# Mutating a minibinder against a DUF736 protein

The starting design is a helical, 69-residue minibinder set against a DUF736 domain-containing protein from Alphaproteobacteria. All structures and binding outcomes here are computed, not measured.

Target sequence: MGAARANRKRSTTMAVIGEFNTNGNNSIIGNVRTLTVSMKARLNPIERVSRDAPDFRITAGNGVEVGAGWNKVSNDGEPFISVKLDDPSFNAPITAALWPGEKEGEYALIWNRPKREA

Starting binder: SGEFARIYRRAGGSRIRFIEIAMRLYPGEYERVADENPDMDPAEIAYQVGMRFWKRAEREVAAELAAAN

Predicted complex (target, then binder):
């Protein structure tokens, strides 16, 4: 019988799961690769219709909607894009951020382990 | 020390490769940023972790250049 344990070491809380680039029409296109997900993806700009509505609709290579993105501003005043991917075939939603790469318009999609709901 | 400058050179100048290596070598940084910023969304925490690693590399490179001159 195991005792209740304090925080044991955890193997991963963040990982790069994709590389993306801005196209000439403001779409952001790339790929998502995890153990069970391998897909092309596109962030398509849309007009926000309410305070919490997304700024991007995210589609897979066949046009299926697989998520949404939001323009955010970090504590240090820098813009970034928050991403949520979800599809009935996923075991759980994937939460991530677009982190800027070397060249303008290049991004890494960085997965993060979601917080527990209160 | 020059640890993050070394990671950057190992990454061949790729910021994406750099952050991938840095996250693997310093897995505790996410929790550190989270603890310092209890109201921050997880996606922003991930973004901030990347920027912290990158800024540290920039400082180390600058220090190496200053010492060489």
């Amino acid at each position: 019988m195991g005792a209740a344990r304090a925080n044991r070491k955890r193997s991963t809380t963040m990982a790069v799961i994709g590389e993306f680039n801005t196209n000439g029409n403001n779409s952001i296109i790339g790929n998502v690769r995890t153990l069970t997900v391998s897909m092309k993806a596109r962030l398509n700009p849309i007009e926000r219709v309410s305070r919490d509505a997304p700024d991007f609709r995210i589609t897979a290579g066949n046009g299926v909607e697989v998520g949404a993105g939001w323009n955010k501003v970090s504590n240090d005043g820098e813009p970034f894009i928050s991403v949520k991917l979800d599809d009935p075939s996923f075991n759980a939603p994937i939460t991530a951020a677009l982190w800027p790469g070397e060249k303008e318009g290049e991004y890494a999609l960085i997965w993060n382990r979601p917080k527990r709901e209160a | 020390s020059g640890e993050f400058a070394r990671i950057y050179r190992r990454a061949g100048g790729s910021r994406i490769r750099f952050i991938e290596i840095a996250m693997r070598l310093y897995p505790g940084e996410y929790e550190r940023v989270a603890d310092e910023n209890p109201d921050m969304d997880p996606a922003e925490i991930a973004y901030q972790v990347g920027m912290r690693f990158w800024k540290r590399a920039e400082r180390e490179v600058a220090a190496e250049l200053a010492a060489a001159n």

The binder presents mainly helices 2 and 4. Its Ile19, Tyr47, Met51 and Trp54 gather around target Trp99, an aromatic residue on a strand. Binder Met23, Tyr30, Ala46 and Val49 meet target Met14, while binder Lys55 forms a salt bridge with target Asp76.

Each trial mutates the incumbent, the best binder so far.

## Trial 1: p.Arg15Glu/p.Glu20Ser

In helix 2, Arg15 lies along target Trp99 through Glu102, hydrogen-bonding to the Gly101 backbone, and Glu20 touches target Val16. The predicted effect of the pair is much weaker binding. No reliable pose emerges. Placing a negative charge beside target Glu102 may contribute.

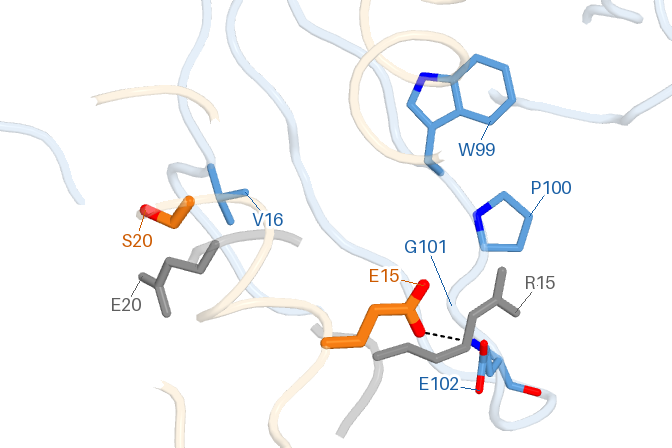
p.Arg15Glu/p.Glu20Ser near target Val16 and Glu102, with old side chains gray, new ones orange and target residues blue. Here and below, any dashes link polar atoms that lie close in one sampled model; some don't hold up in repeat predictions, and the text doesn't count them.

## Trial 2: p.Arg15Phe/p.Tyr30Asn

Arg15 borders the target's Gly101 loop, while Tyr30 in helix 3 rests on target Thr13 and Met14. With these mutations, the modelled complex seems more loosely bound. Its arrangement is uncertain, and losing either arginine's hydrogen bond or tyrosine's broad surface could matter.

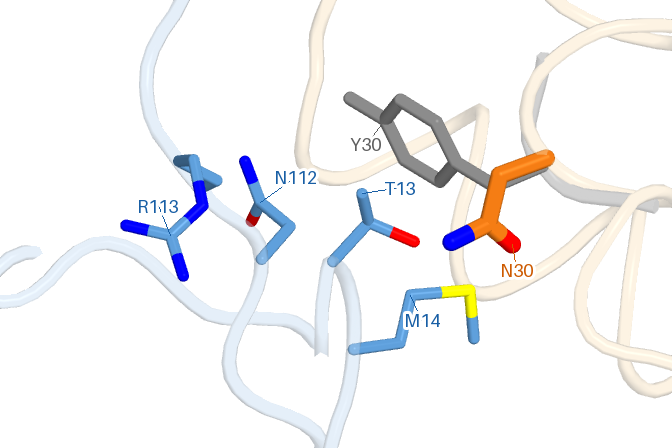
p.Tyr30Asn, overlaid on the incumbent's pose, near target Thr13 and Met14.

## Trial 3: p.Tyr47Phe

Tyr47 in helix 4 sits among target Ser74, Glu78, Phe80 and Trp99. With phenylalanine in place, predicted binding is stronger than for the incumbent, so Phe47 is carried forward.

The pose shifts: the ring adds target Pro79 and Pro100 to its neighbours, while binder Arg15 loses its bond to target Gly101. Only a hydroxyl has been removed, suggesting that this partly aromatic site accommodates a less polar ring more easily.

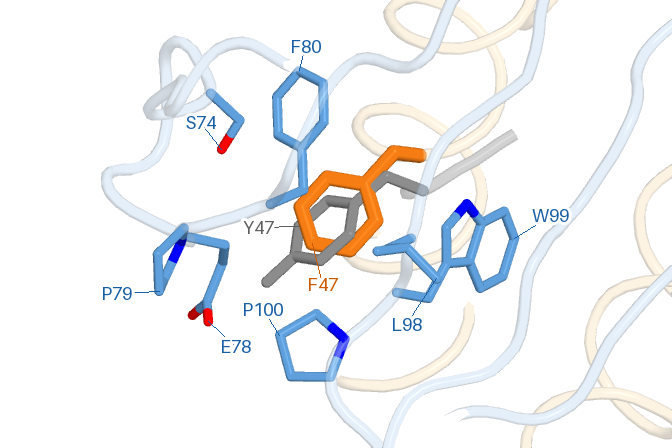
p.Tyr47Phe among target Pro79, Phe80, Trp99 and Pro100.

## Trial 4: p.Met23Leu/p.Pro42Val/p.Phe47Ser

Met23 grazes target Met14 and Asn112, Pro42 meets target Asn112 through Pro114, and Phe47 occupies the aromatic site. Under these mutations, predicted binding is far worse. The binder cannot be placed reliably. Losing the ring is a plausible cause, though its effect is not isolated.

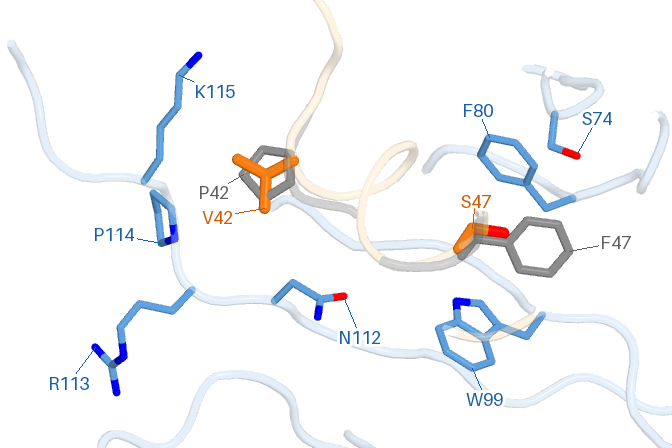
p.Pro42Val/p.Phe47Ser, overlaid on the incumbent's pose, near target Phe80, Trp99 and Pro114.

## Trial 5: p.Glu20Tyr/p.Pro42Asp/p.Gln48Glu

Glu20 touches target Met14, Pro42 lies against the target's Pro114 loop, and Gln48 hydrogen-bonds to the backbone of target Asn75. The expected effect of the three mutations is stronger binding, and all are kept.

Tyr20 and Asp42 retain contact with target Met14 and Pro114, respectively. Glu48 keeps the backbone bond and adds a bond to the side chain of target Asn75. That may help, but the gain belongs to the group.

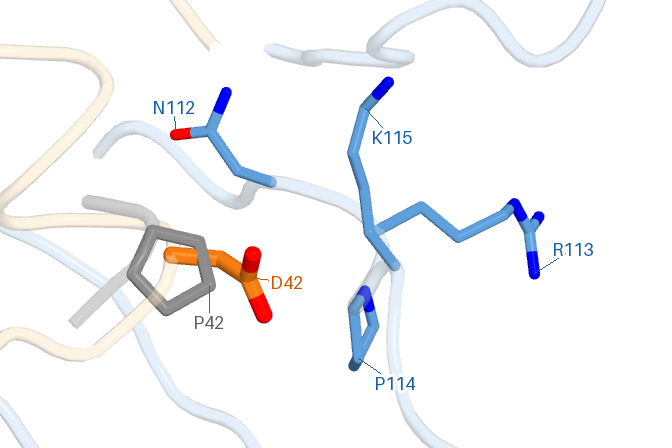
p.Pro42Asp beside target Asn112 through Lys115.

## Trial 6: p.Tyr20Glu/p.Asp42Pro/p.Phe47His

Tyr20 contacts target Met14, Asp42 target Pro114, and Phe47 the aromatic site. With these mutations, the modelled complex seems much more loosely bound. His47 lacks phenylalanine's contacts with target Ser74 and Pro100, and binder Asp41 loses a salt bridge to target Lys84. Both losses could contribute.

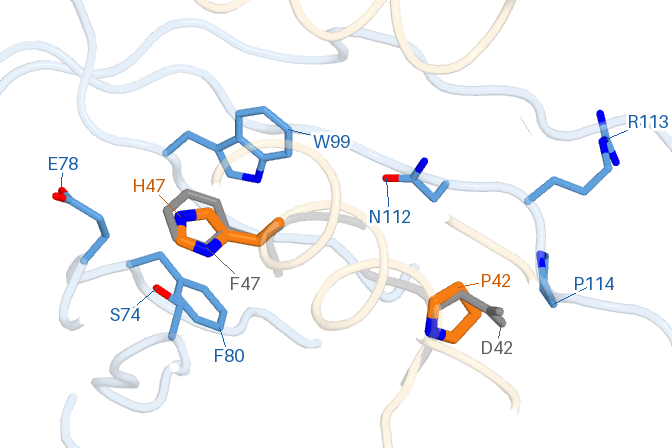
p.Asp42Pro/p.Phe47His near target Phe80, Trp99 and Pro114.

## Trial 7: p.Arg15Gln/p.Glu48Lys

Arg15 now hydrogen-bonds to the backbone of target Pro100, and Glu48 to target Asn75. With both replacements in place, predicted binding is far weaker than for the incumbent. No dependable pose results. Lysine's side chain cannot accept hydrogen bonds as glutamate's does, which may be part of the cost.

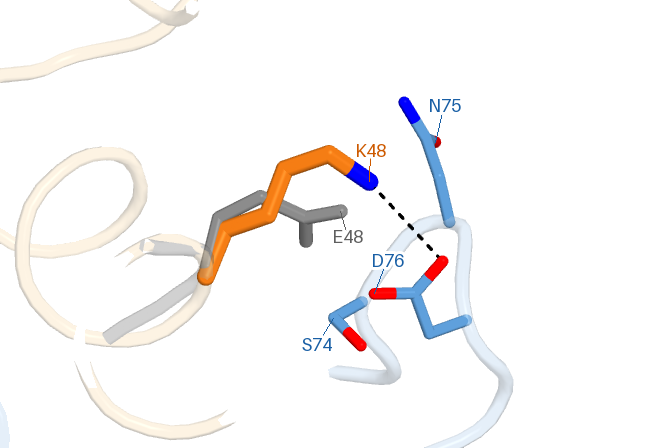
p.Glu48Lys beside target Ser74, Asn75 and Asp76.

## Trial 8: p.Arg15Tyr/p.Glu31Trp/p.Glu44Phe

Arg15 bonds to target Pro100, and Glu31 pairs with target Lys115. Glu44 engages target Lys72 by a salt bridge and Ser82 by a hydrogen bond. Under these mutations, computed binding is far worse.

The new rings all find partners: Tyr15 at target Pro100, Trp31 at target Arg10, and Phe44 at target Phe80. This packing apparently fails to repay the lost polar interactions.

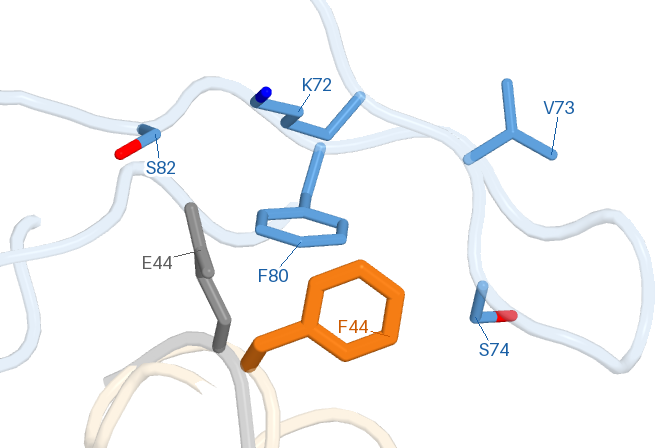
p.Glu44Phe near target Lys72, Phe80 and Ser82.

## Trial 9: p.Arg24Val/p.Tyr30Met/p.Glu48Lys

Arg24 has no consistent target partner, Tyr30 leans on target Lys115, and Glu48 bonds to target Asn75. The predicted effect of this set is much weaker binding. Lys48 touches target Asn75 without hydrogen bonds, and Met30 only brushes target Asn112. Salt bridges to target Lys84 and Lys115 also disappear, so the damage may be distributed.

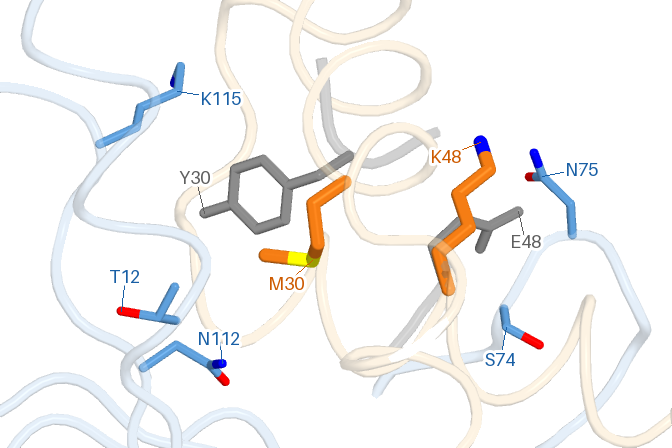
p.Tyr30Met/p.Glu48Lys near target Asn75, Asn112 and Lys115.

## Trial 10: p.Phe47His

Phe47 contacts target Ser74, Glu78, Phe80, Trp99 and Pro100. With this single mutation, the modelled complex seems much more loosely bound. Of those target partners, histidine keeps only Phe80 and Trp99. Its smaller, more polar ring probably fills the site less well.

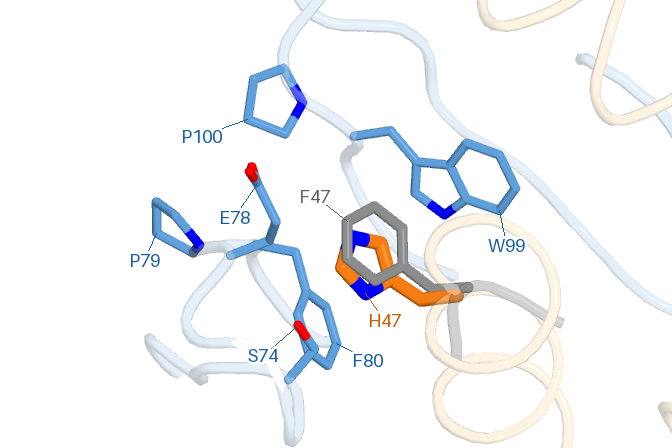
p.Phe47His among target Ser74, Glu78, Phe80 and Trp99.

## Trial 11: p.Asp41Glu/p.Phe47Gln

Asp41, in the loop before helix 4, pairs with target Lys84 and touches target Thr95, while Phe47 fills the aromatic site. With these replacements in place, expected binding is far weaker than for the incumbent. The pose is unresolved. Flexible, polar glutamine may substitute poorly for a ring, though the longer acid could also interfere.

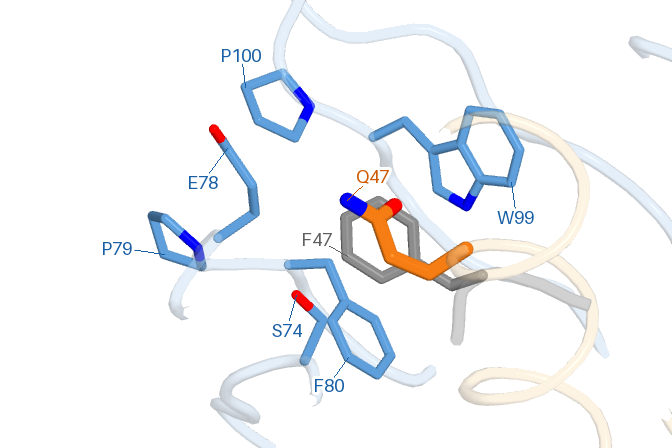
p.Phe47Gln beside target Phe80 and Trp99.

## Trial 12: p.Asp42Pro

Asp42 begins helix 4 and touches target Pro114. Under this reversion, predicted binding is worse. Proline adds contacts with target Asn112 and Arg113, while binder Ile16 loses target Ile110 and binder Met23 loses target Thr12. The local contacts do not explain the decline, although aspartate may better suit this positively charged target loop.

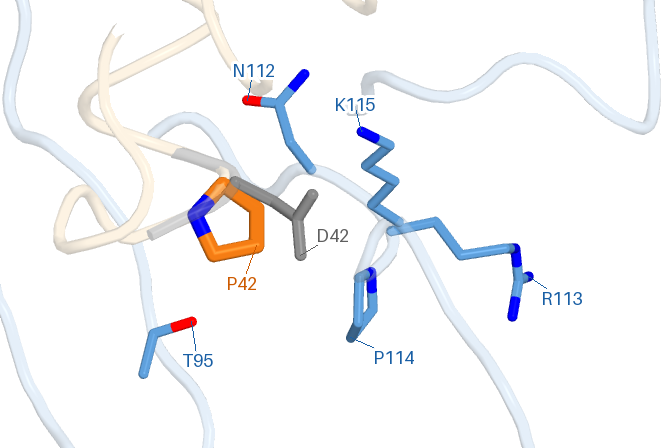
p.Asp42Pro near target Arg113, Pro114 and Lys115.

## Trial 13: p.Ala46Ile/p.Phe47His

Ala46 in helix 4 touches only target Asn112, and its neighbour Phe47 occupies the aromatic site. The computed effect of the pair is stronger binding, and this variant becomes the incumbent.

In a shifted pose, Ile46 reaches target Ala97, Ile110, Trp111 and Asn112. His47 retains target Phe80 and Trp99, and binder Arg15 gains a salt bridge to target Glu78. Since histidine alone fares badly in trial 10, isoleucine accounts for the rescue, probably by filling hydrophobic space that alanine cannot reach.

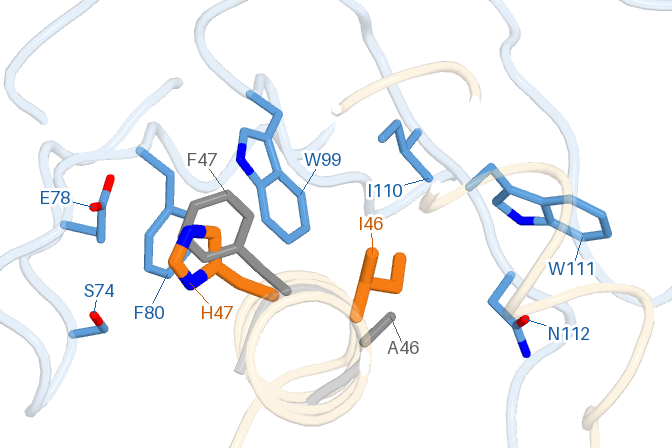
p.Ala46Ile/p.Phe47His against target Phe80, Trp99, Ile110 and Trp111.

## Trial 14: p.Ala34Gln/p.Asp41His

Ala34 in helix 3 touches target Lys115, and Asp41 now hydrogen-bonds to target Ser82. With these mutations, the modelled complex seems far more loosely bound. Without a trustworthy pose, crowding and a broken hydrogen bond remain only possible explanations.

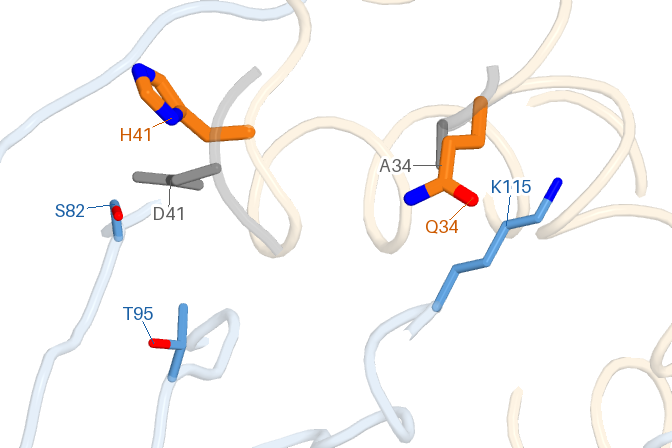
p.Ala34Gln/p.Asp41His near target Ser82, Thr95 and Lys115.

## Trial 15: p.Ala43Trp

Ala43 in helix 4 nestles against target Ser82, Ala96 and Ala97. With tryptophan in place, predicted binding is much weaker than for the incumbent. No clear binding arrangement emerges. A space suited to a methyl group probably cannot hold an indole ring.

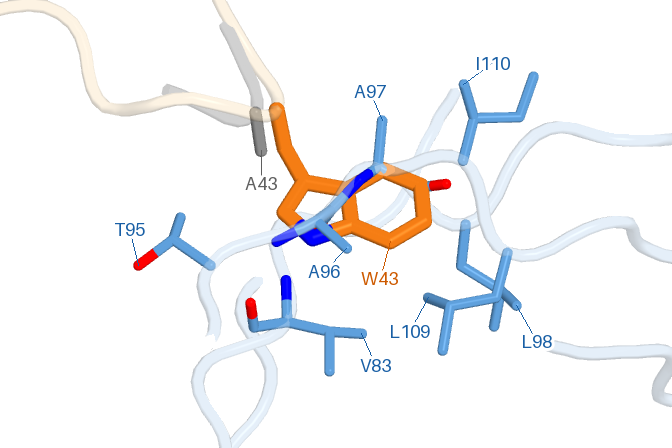
p.Ala43Trp, overlaid on the incumbent's pose, against target Thr95, Ala96 and Ala97.

## Trial 16: p.Ser14Thr/p.Ile19Lys/p.Tyr20Gln

Loop residue Ser14 hydrogen-bonds to target Glu102, while Ile19 and Tyr20 cover target Trp99 and Met14, respectively. Under these mutations, computed binding is far worse. The binder's placement is uncertain. Putting charged and polar groups against nonpolar surfaces may be costly because they must shed water.

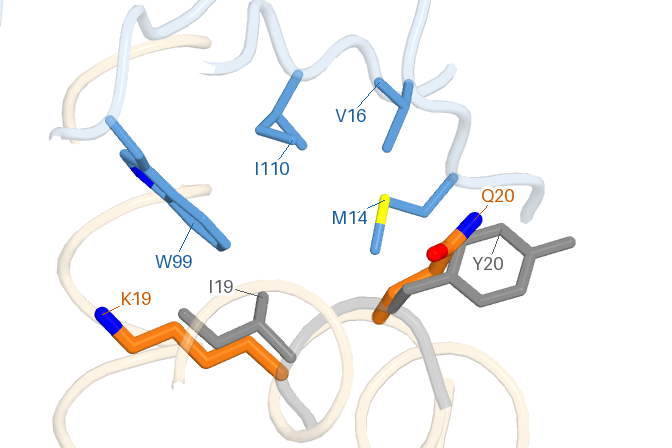
p.Ile19Lys/p.Tyr20Gln near target Met14 and Trp99.

## Trial 17: p.Tyr30Ala

Tyr30 now rests on target Asn112 and Pro114. The expected effect of trimming it to alanine is much weaker binding. No convincing pose remains, suggesting that the ring supports this edge of the interface or the binder's own fold.

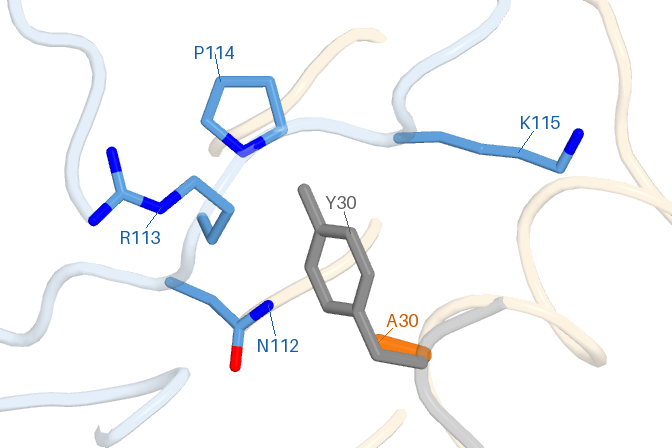
p.Tyr30Ala, overlaid on the incumbent's pose, beside target Asn112 and Pro114.

## The resulting design: p.Glu20Tyr/p.Pro42Asp/p.Ala46Ile/p.Tyr47His/p.Gln48Glu

The best design overall comes from trial 13. Its interface is confidently modelled, and its predicted binding is far better than the starting design's.

Final binder: SGEFARIYRRAGGSRIRFIYIAMRLYPGEYERVADENPDMDDAEIIHEVGMRFWKRAEREVAAELAAAN

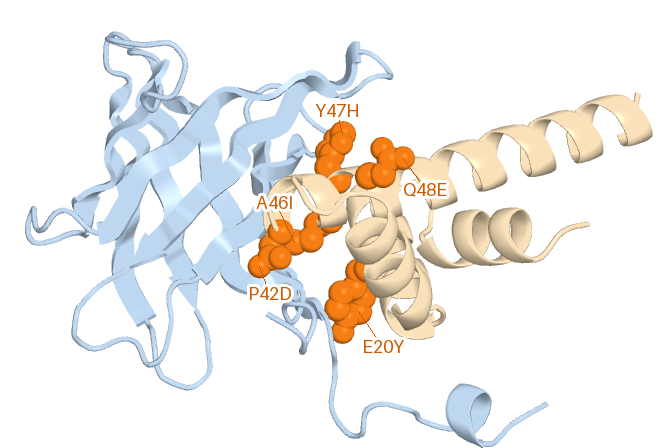
The whole final complex, with the target pale blue, the binder pale orange and side chains that differ from the start as orange spheres.

## What this target wants from a binder

The predictions favor helix 4 fitting closely against the target's strands, with a small residue at binder position 43 and a larger hydrophobic one, isoleucine, at 46. Position 47 suits a ring against target Phe80 and Trp99. Phenylalanine is best alongside Ala46, while histidine serves alongside Ile46. The combination of Ile46 and Phe47 is untested.

Around this core, single mutations support keeping binder Tyr30 and Asp42 beside target Pro114. Grouped mutations give less direct support for nonpolar surface at binder positions 19 and 20, and for the binder's polar contacts: Arg15 with target Glu78, Asp41 with target Ser82, and Glu44 with target Lys72. They also favor glutamate at 48, although its bonds to target Asn75 are not evident in the final pose.

The predictions argue against bulk at binder position 43 and truncation at 30. More tentatively, they disfavor lysine at 19 or 48, removing the ring at 47, and trading salt bridges for aromatic packing.